Interviewer: The target is a DVU3141 family protein from Desulfovibrionaceae, and the sequence may be one domain of it. The binder is a nanobody, numbered sequentially along the chain shown. What kind of surface does the nanobody cover? The two starting sequences are these.
Target: MLFNDQVAALPEGSTQYFAESPFGPATIEAGALYLSGLGNECRSARVTQGTMSHRFALCKDEKGAWRFIPSVFESVSR
Starting nanobody: DVQLVESGGGLVQPGGSLRLSCAASESSISGYVMAWYRQGPGEQRELVAVITYDGETGYADSVKGRFTISRDNAKNMVYLLMSNLRPEDTAVYYCNRLVGGPWGQGTQVTVSS

Folding the sequences together gives this model.
């Protein structure tokens, strides 16, 4: 998915506003690139709109496509 | 922006089941990460379940194994199948995009003996 590729390509620590995203208009803060326990390339990130934010992750699947990891979605506490 | 209407709530006994529906209009949900939230009396709205635009799902620990989120993009619908309901599931249930947007009225679920 184009959004996933764009987020995965952001410099670590950068932010970008997306007028259209899978979350609606929102700001994405790119986090670390890391390897999962199975060796899959992953990118951590945070999505923010107003005072609401959630952490999420994207990981490459076996075909090299970046996919959401829904079990990592969580609200970010203040 | 998207308009969301929740329905399917009601009064149910412990151990019962309900299926909630979320009808979207004004724009398609097909590209969105959608979620169900709930808010009990005097409580903060909490995330219950999430479904990505490609169909992957996640759940709060309190509902894992009992609730199932699903979507039908062709009908612009999101669903929450709730099984083995408990009194602590009593709340107004809302659907929305994961990171906010306009809230609908919600649908009341009351689990009471």
């Amino acid at each position: 998915m184009l959004f996933n590729d764009q987020v995965a390509a952001l410099p670590e620590g950068s932010t970008q506003y997306f007028a259209e995203s899978p979350f609606g208009p929102a700001t994405i803060e790119a986090g670390a690139l890391y390897l999962s326990g199975l060796g899959n390339e992953c990118r951590s990130a945070r999505v923010t709109q107003g005072t609401m934010s959630h952490r999420f992750a994207l990981c490459k699947d076996e075909k090299g496509a970046w996919r959401f990891i829904p079990s990592v979605f969580e609200s970010v506490s203040r | 922006d998207v308009q969301l209407v929740e329905s399917g709530g009601g009064l149910v006994q412990p151990g019962g089941s309900l299926r909630l529906s979320c009808a979207a209009s004004e724009s398609s949900i097909s590209g969105y990460v959608m979620a169900w939230y709930r808010q009990g009396p005097g409580e903060q709205r909490e995330l219950v379940a999430v479904i990505t635009y490609d169909g992957e799902t996640g759940y709060a620990d309190s509902v894992k194994g009992r609730f199932t989120i699903s979507r039908d993009n062709a009908k612009n619908m999101v669903y929450l199948l709730m099984s083995n309901l408990r009194p602590e599931d009593t709340a107004v249930y809302y659907c929305n995009r994961l990171v906010g947007g306009p809230w609908g009225q919600g649908t009341q679920v009351t689990v009471s003996s």

Designer: It covers a largely greasy surface with a few polar points. On the target, Pro22 and Phe23 sit in one loop, Phe68 lies on a strand, and Pro70 and Phe73 follow in another loop. Val47, Met52 and His54 extend the patch along neighbouring strands. Asn4 and Arg67 offer polar partners. The nanobody's first CDR meets Pro22, Phe23 and Phe68. Its second reaches Met1, Asn4, Arg67 and the Pro70 loop, and its third lies over Phe23, Val47, His54 and Phe73. Both the structures and the binding effects we discuss are computational predictions, not measurements, so whether any of these designs really binds is unknown.

Interviewer: The first mutant carries p.Asp54Gln in CDR2. What does the aspartate do before the change?

Designer: Asp54 forms a salt bridge with the target's Arg67. The mutation is predicted to leave binding about the same, so the starting design remains the current lead. Gln54 merely comes near Arg67. Glutamine is polar but uncharged, so it cannot replace the salt bridge; the likely inference is that this charge pair adds little to the prediction.

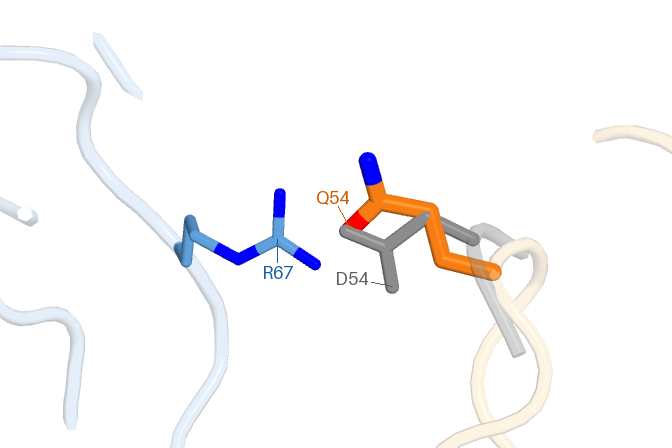
Close-up of p.Asp54Gln beside the target's Arg67, with the old side chain in gray, the new one in orange and the target in blue. The close-ups each come from a single predicted structure, whose polar contacts are dashed; the discussion ignores those that don't recur across predictions.

Interviewer: Next is p.Thr52Ser, also in CDR2. It's a small trim. What is at stake?

Designer: Thr52 rests against the target's Phe68 and Pro70. The predicted complex is neither stabilized nor destabilized to any clear degree, and the current lead is unchanged. Ser52 keeps Phe68 but loses Pro70, and the binder's Leu98 also loses its contact with Phe73. Serine lacks threonine's methyl group, which probably accounts for the lost Pro70 contact, though the model attaches no clear penalty to it.

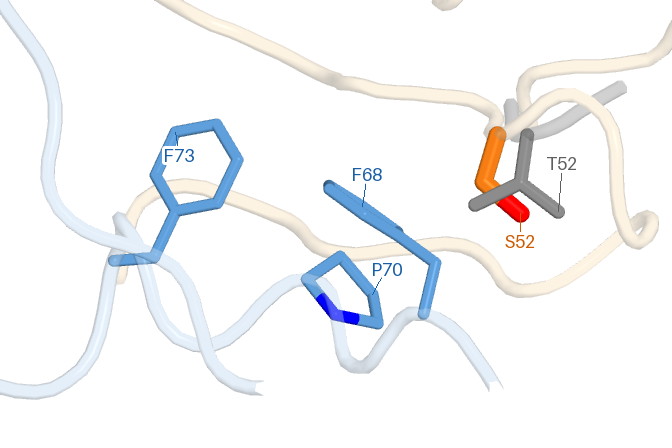
Close-up of p.Thr52Ser with the target's Phe68, Pro70 and Phe73.

Interviewer: The following mutant has p.Tyr53Trp, one aromatic residue for another. What does the tyrosine touch?

Designer: Tyr53 packs against Met1, Pro22 and Phe68 of the target and hydrogen-bonds to Asn4. The mutation is predicted to impair binding, and the current lead stays in place. The model finds no reliable placement for this mutant, so there are no new contacts to interpret. Tryptophan is bulkier and has no phenol hydroxyl, so a poorer fit and the loss of the Asn4 bond are both plausible causes.

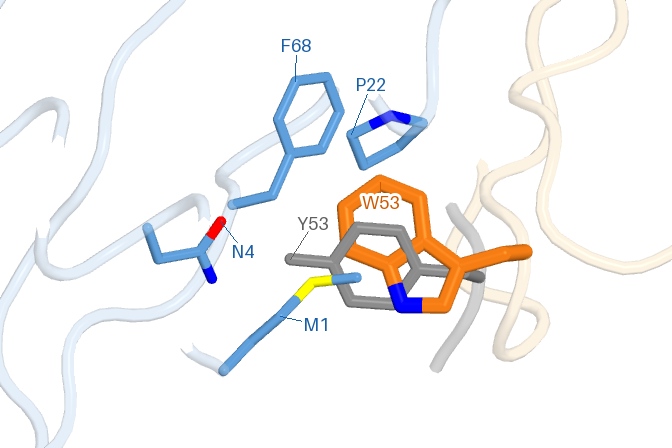
Close-up of p.Tyr53Trp with the target's Met1, Asn4, Pro22 and Phe68.

Interviewer: Now CDR1, with p.Tyr32Gly. That removes a whole side chain, doesn't it?

Designer: It does, and in the current lead that side chain lies against the target's Pro22. The mutant is predicted to destabilize the complex strongly, so it is not carried forward. Again the model cannot place the nanobody with confidence. Glycine has no side chain to cover Pro22, and the loss of that aromatic surface is the simplest explanation.

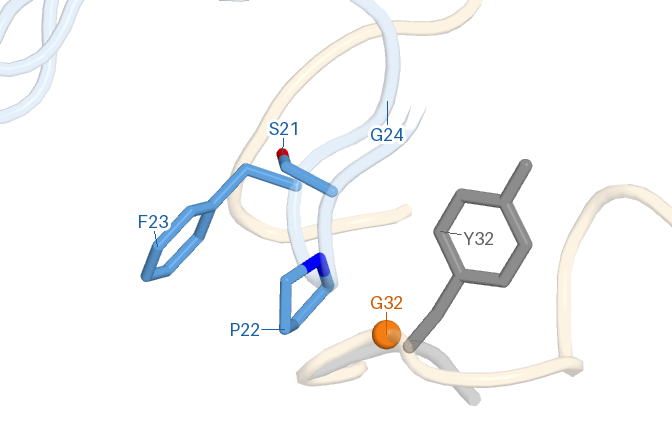
Close-up of p.Tyr32Gly, laid onto the earlier design's pose, with the target's Ser21, Pro22, Phe23 and Gly24.

Interviewer: Its neighbour changes next, in p.Gly31Arg. Does that glycine do anything at the interface?

Designer: Very little: Gly31 only comes near the target's Pro22. The modelled interface is about as good as before, and the current lead holds. Arg31 approaches Glu20 as well as Pro22, without settling firmly on either. Elsewhere, the backbone hydrogen bond from the binder's Leu98 to His54 disappears. Arginine and glutamate carry opposite charges, but the approach is probably too loose for that attraction to count for much.

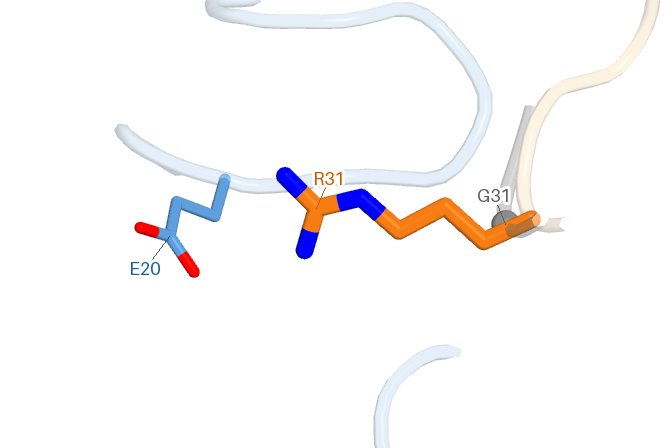
Close-up of p.Gly31Arg with the target's Glu20.

Interviewer: The next mutant has two mutations in CDR3, p.Leu98Phe and p.Val99Gly. What do the original residues contribute?

Designer: Leu98 packs on the target's Phe23, His54 and Phe73, and its backbone hydrogen-bonds to His54. Val99 lies against Val47, Thr48, Gln49 and His54. Together the mutations are predicted to improve binding, and this double mutant becomes the current lead. Phe98 now reaches Phe23, Val47, His54, Phe56, Phe68 and Phe73, while Gly99 only skims the strands. The framework residue Leu47 also gains Phe73. Phenylalanine's larger aromatic side chain suits such a greasy patch, but the mutations arrive together, so neither can claim the gain alone.

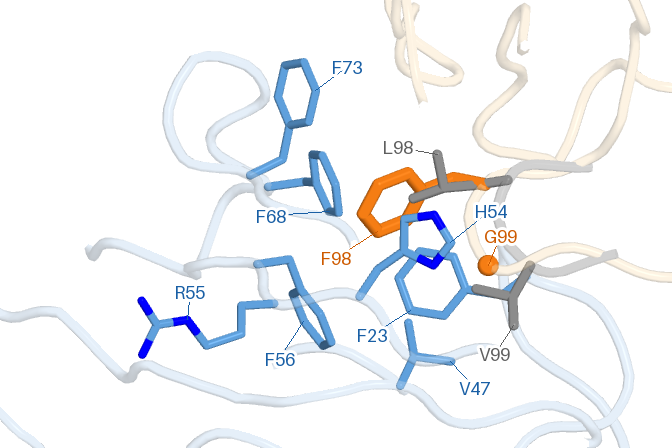
Close-up of p.Leu98Phe and p.Val99Gly with the target's Phe23, Val47, His54, Arg55, Phe56, Phe68 and Phe73.

Interviewer: On that lead, another pair: p.Tyr32Leu in CDR1 and p.Gly99Gln in CDR3. What are they replacing?

Designer: Tyr32 covers the target's Pro22, and Gly99 passes close to Val47, Gln49, Met52 and His54. This mutant is predicted to destabilize the complex by a wide margin, so the current lead is kept. No trustworthy pose emerges for either new residue. Leucine is greasy but not aromatic, and glutamine puts a polar side chain where there was none. Either change could be responsible, and this mutant cannot separate them.

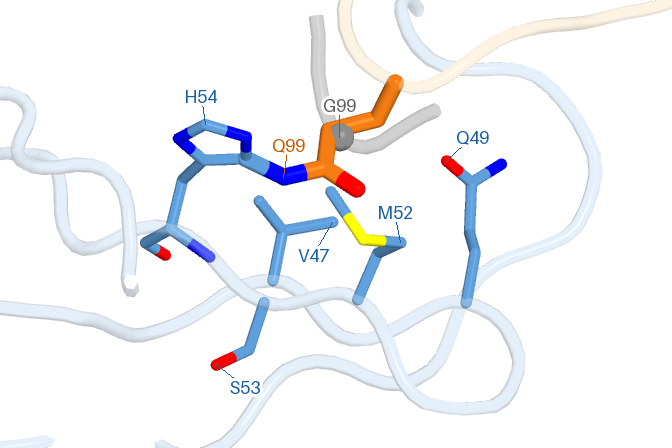
Close-up of p.Gly99Gln with the target's Val47, Gln49, Met52, Ser53 and His54.

Interviewer: Then p.Phe98Trp. If an aromatic residue sits at 98, is a larger one tolerated?

Designer: Phe98 starts from broad contact with the target's Phe23, Val47, His54, Phe56, Phe68 and Phe73. With tryptophan there, predicted binding is severely impaired, and the current lead keeps its phenylalanine. The model doesn't arrive at a dependable arrangement for Trp98. Its larger ring system may simply be too big for the space that phenylalanine occupies.

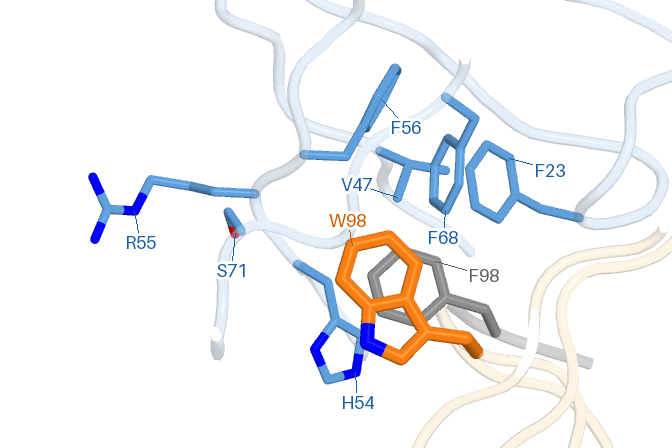
Close-up of p.Phe98Trp with the target's Phe23, Val47, His54, Arg55, Phe56, Phe68 and Ser71.

Interviewer: Back to position 31, this time with p.Gly31Ser. What is the glycine doing in this lead?

Designer: As before, Gly31 is only close to the target's Pro22. The mutation is predicted to stabilize the complex, and the serine mutant becomes the current lead. Yet Ser31 makes the same loose approach to Pro22, and no other contact changes. The contacts therefore don't explain the improvement.

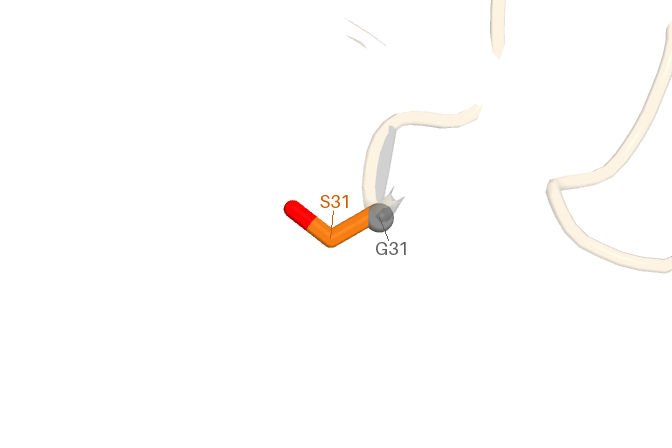
Close-up of p.Gly31Ser, with no target residue close enough to be drawn.

Interviewer: The next mutant combines p.Tyr32His in CDR1 with p.Tyr59Trp in CDR2. Where do those tyrosines sit?

Designer: Tyr32 is on the target's Pro22, while Tyr59 lies loosely near Val72. The modelled interface deteriorates, and the current lead stands. His32 still packs on Pro22, and Trp59 comes near Phe73 instead of Val72, again without firm contact. Histidine is smaller and more polar than tyrosine, which may weaken the cover over Pro22, but the contacts themselves show no clear cause and the two mutations aren't separated.

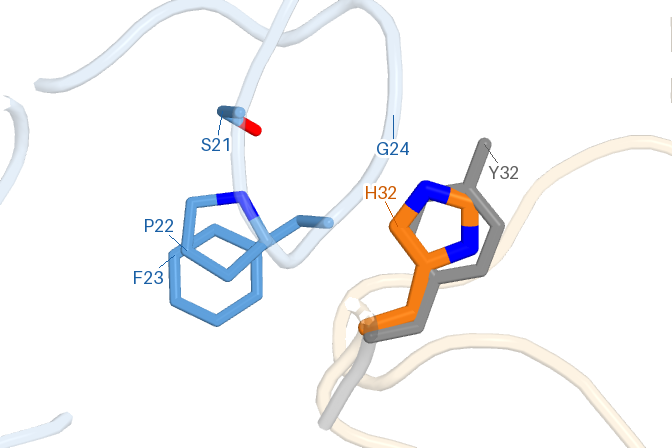
Close-up of p.Tyr32His with the target's Ser21, Pro22, Phe23 and Gly24.

Interviewer: Position 53 returns with p.Tyr53Phe. That takes away only a hydroxyl. What does Tyr53 hold in this lead?

Designer: It hydrogen-bonds to the target's Asn4 and packs on Pro22. The mutation is predicted to destabilize the complex heavily, leaving the current lead as it is. Phe53 lies against Met1 and Phe68, but the Asn4 bond and the Pro22 contact are gone. The binder's Thr52 and Phe98 also lose their contacts with Phe68. Since phenylalanine keeps the ring and lacks only the hydroxyl, the lost hydrogen bond is the likeliest reason.

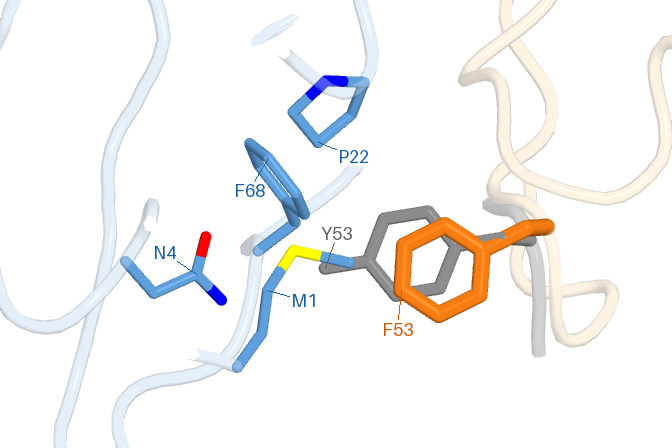
Close-up of p.Tyr53Phe with the target's Met1, Asn4, Pro22 and Phe68.

Interviewer: Another pair follows, p.Val33Leu in CDR1 and p.Gly99His in CDR3. What do the old residues do?

Designer: Val33 shares a backbone-to-backbone hydrogen bond with the target's Pro22, and its side chain packs on Phe23 and Phe68. Gly99 again runs close to Val47, Gln49, Met52 and His54. Predicted binding is badly impaired, and the mutant is set aside. Neither Leu33 nor His99 has a pose that can be relied on. Both are larger than the residues they replace, so crowding is a reasonable guess, though the blame cannot be divided between them.

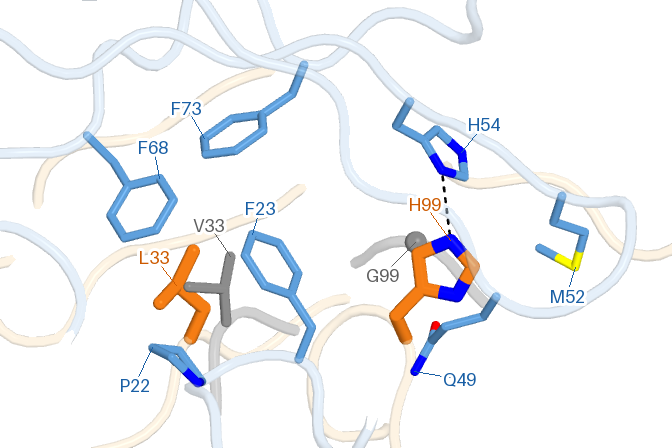
Close-up of p.Val33Leu and p.Gly99His with the target's Pro22, Phe23, Gln49, Met52, His54, Phe68 and Phe73.

Interviewer: Now p.Gly99Val by itself. That restores the starting residue at 99 while Phe98 stays, correct?

Designer: Yes, so it tests the glycine, with its loose approach to the target's strands, in the presence of Phe98. The complex is predicted to be strongly destabilized, and Gly99 remains in the current lead. Val99 actually packs on more of the target: Phe23, Val47, Thr48, Gln49 and Met52. The binder's Tyr53 gains Phe68 too. But Tyr37 loses His54 and Phe98 loses Phe56. A plausible reading is that valine's bulk disturbs its neighbours, costing more than its own contacts return.

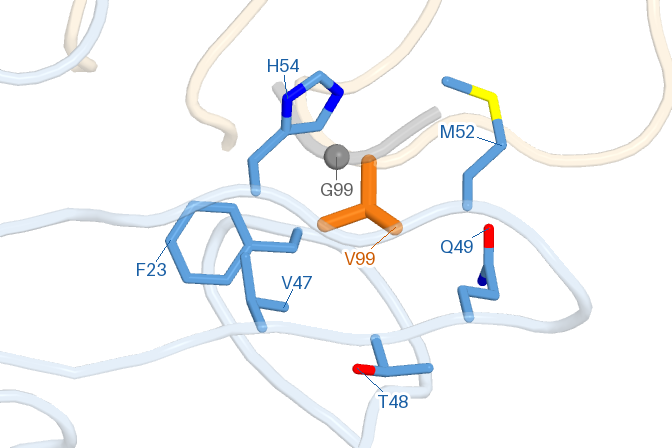
Close-up of p.Gly99Val with the target's Phe23, Val47, Thr48, Gln49, Met52 and His54.

Interviewer: The next pair is p.Tyr59Trp in CDR2 and p.Phe98Leu in CDR3, the second returning to the starting residue. What is given up?

Designer: Tyr59 has only its loose approach to Val72, whereas Phe98 packs on the target's Phe23, Val47, His54, Phe56 and Phe68. The modelled interface deteriorates greatly, and the current lead survives. Trp59 finds no steady contact. Leu98 touches Phe23, His54 and Phe73 but gives up Val47, Phe56 and Phe68, while Tyr53 gains Phe68. Leucine's smaller, non-aromatic side chain probably covers the patch less well, though the change at 59 may share the blame.

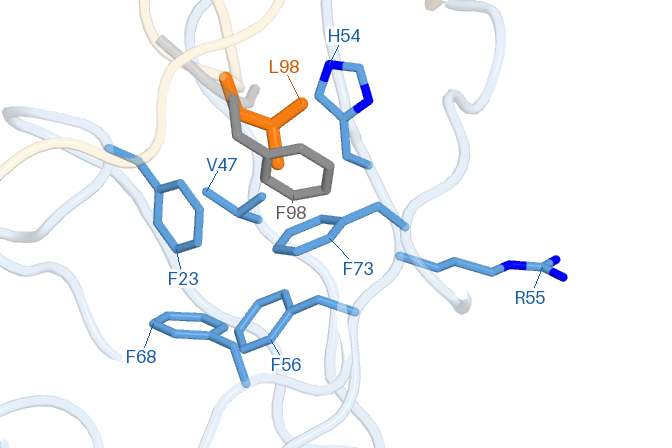
Close-up of p.Phe98Leu with the target's Phe23, Val47, His54, Arg55, Phe56, Phe68 and Phe73.

Interviewer: Then p.Gly58Asp, at the far side of CDR2. What does that glycine offer?

Designer: Gly58 shares a backbone-to-backbone hydrogen bond with the target's Pro70. The mutation is predicted to improve binding, and the aspartate mutant becomes the current lead. Asp58 loses that bond but packs on Ser71 and Phe73. The binder's Val50 and Phe98 both gain Val72, and Ala60 gains Phe73. The likely benefit is that a side chain now covers this loop where glycine had none; the contacts don't show a specific role for the negative charge.

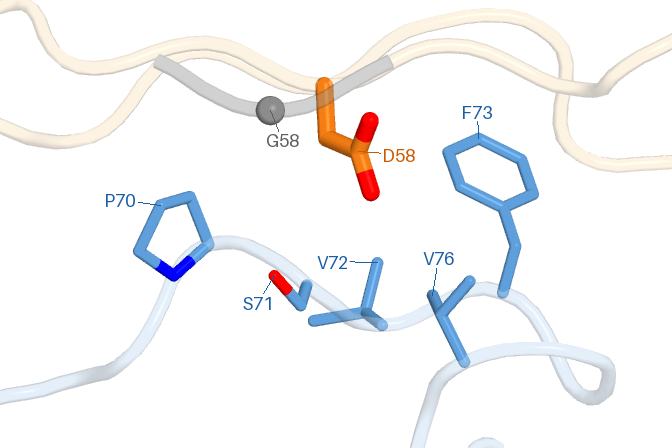
Close-up of p.Gly58Asp with the target's Pro70, Ser71, Val72, Phe73 and Val76.

Interviewer: CDR3 again, with p.Gly100Leu. Is the glycine in contact with the target?

Designer: Only loosely, near Phe23 and Gln49. The mutant is predicted to destabilize the complex severely, so the current lead retains Gly100. Leu100 packs on Phe23, Val47, Gln49, Met52 and His54, and the binder's Leu47, Val50 and Tyr53 pick up Val72, Pro70 and Phe68. Meanwhile Tyr37 loses both Met52 and His54, including its hydrogen bond to His54. Leucine's bulk probably displaces Tyr37, a loss the extra greasy contacts don't repay.

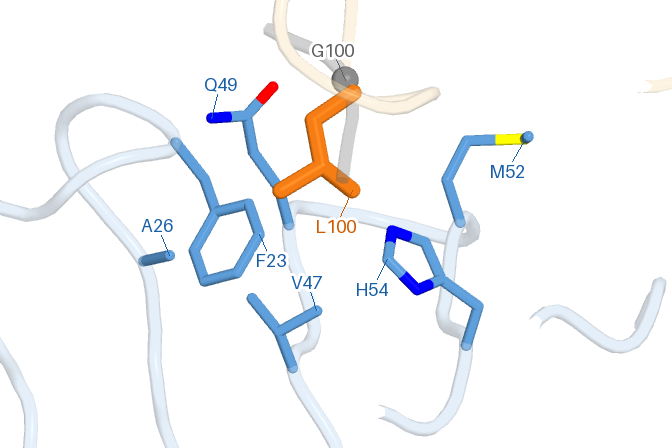
Close-up of p.Gly100Leu with the target's Phe23, Ala26, Val47, Gln49, Met52 and His54.

Interviewer: And p.Tyr59Lys, which swaps an aromatic residue for a charged one?

Designer: In this lead, Tyr59 merely approaches the target's Phe73. Predicted binding is essentially unchanged, so the current lead stays. Lys59 keeps the same loose approach. With so little contact on either side of the change, the side chain here probably matters little.

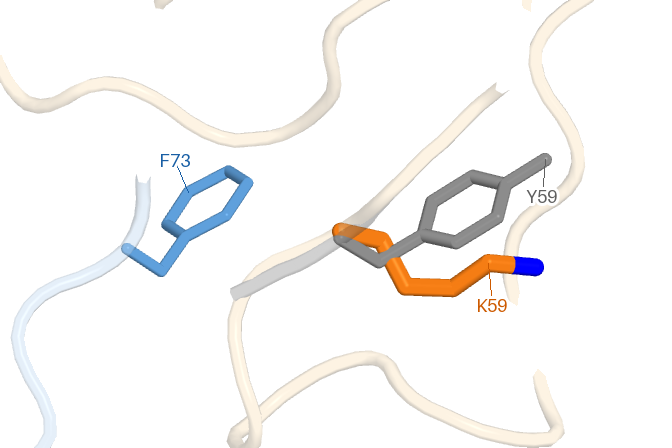
Close-up of p.Tyr59Lys with the target's Phe73.

Interviewer: Which design finishes best overall, and what does it carry?

Designer: It is the mutant that adds p.Gly58Asp to the earlier gains. Relative to the start it carries p.Gly31Ser, p.Gly58Asp, p.Leu98Phe and p.Val99Gly, and it is predicted to bind far better than the starting design.
Final nanobody: DVQLVESGGGLVQPGGSLRLSCAASESSISSYVMAWYRQGPGEQRELVAVITYDGETDYADSVKGRFTISRDNAKNMVYLLMSNLRPEDTAVYYCNRFGGGPWGQGTQVTVSS

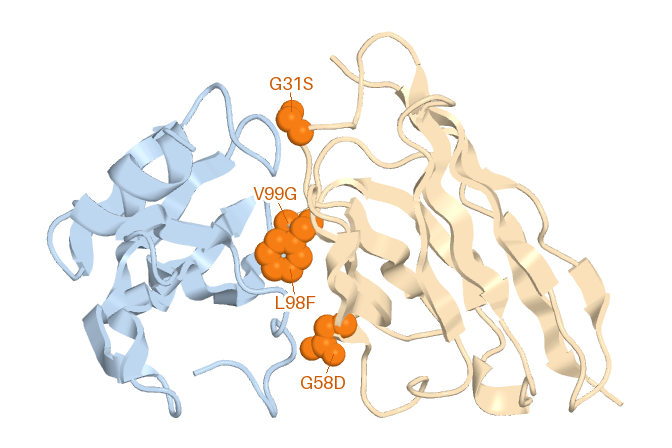
The whole final complex, with the target in pale blue, the nanobody in pale orange and the side chains that differ from the start as orange spheres.

Interviewer: So what does this target want from a binder?

Designer: The predictions favor an aromatic side chain of the right size at 98, spread over the target's Phe23, Val47, His54, Phe56 and Phe68. Phenylalanine serves there; tryptophan is strongly disfavored, and leucine looks poorer, though it was tested alongside another change. Next to it, the predictions favor glycine at 99 and 100. Valine at 99 and leucine at 100 each gain contacts of their own, yet the complex suffers, so more contact isn't automatically better.

At 53, tyrosine is favored for both its ring and its hydroxyl, which pairs with Asn4. At 32, tyrosine over Pro22 is the safest choice: glycine is heavily penalized, while leucine and histidine fare badly only in combined mutants. Val33 also appears worth keeping, with the same caution.

Around the edge, aspartate at 58 is favored for covering Ser71 and Phe73, and serine at 31 helps for reasons the contacts don't reveal. Positions 52 and 54 tolerate the modest changes tried, even when a contact or salt bridge is lost, and 59 accepts lysine. Overall, the predictions favor filling the greasy patch with a well-sized aromatic residue, keeping the Asn4 hydrogen bond, and avoiding bulk at the two glycines of CDR3.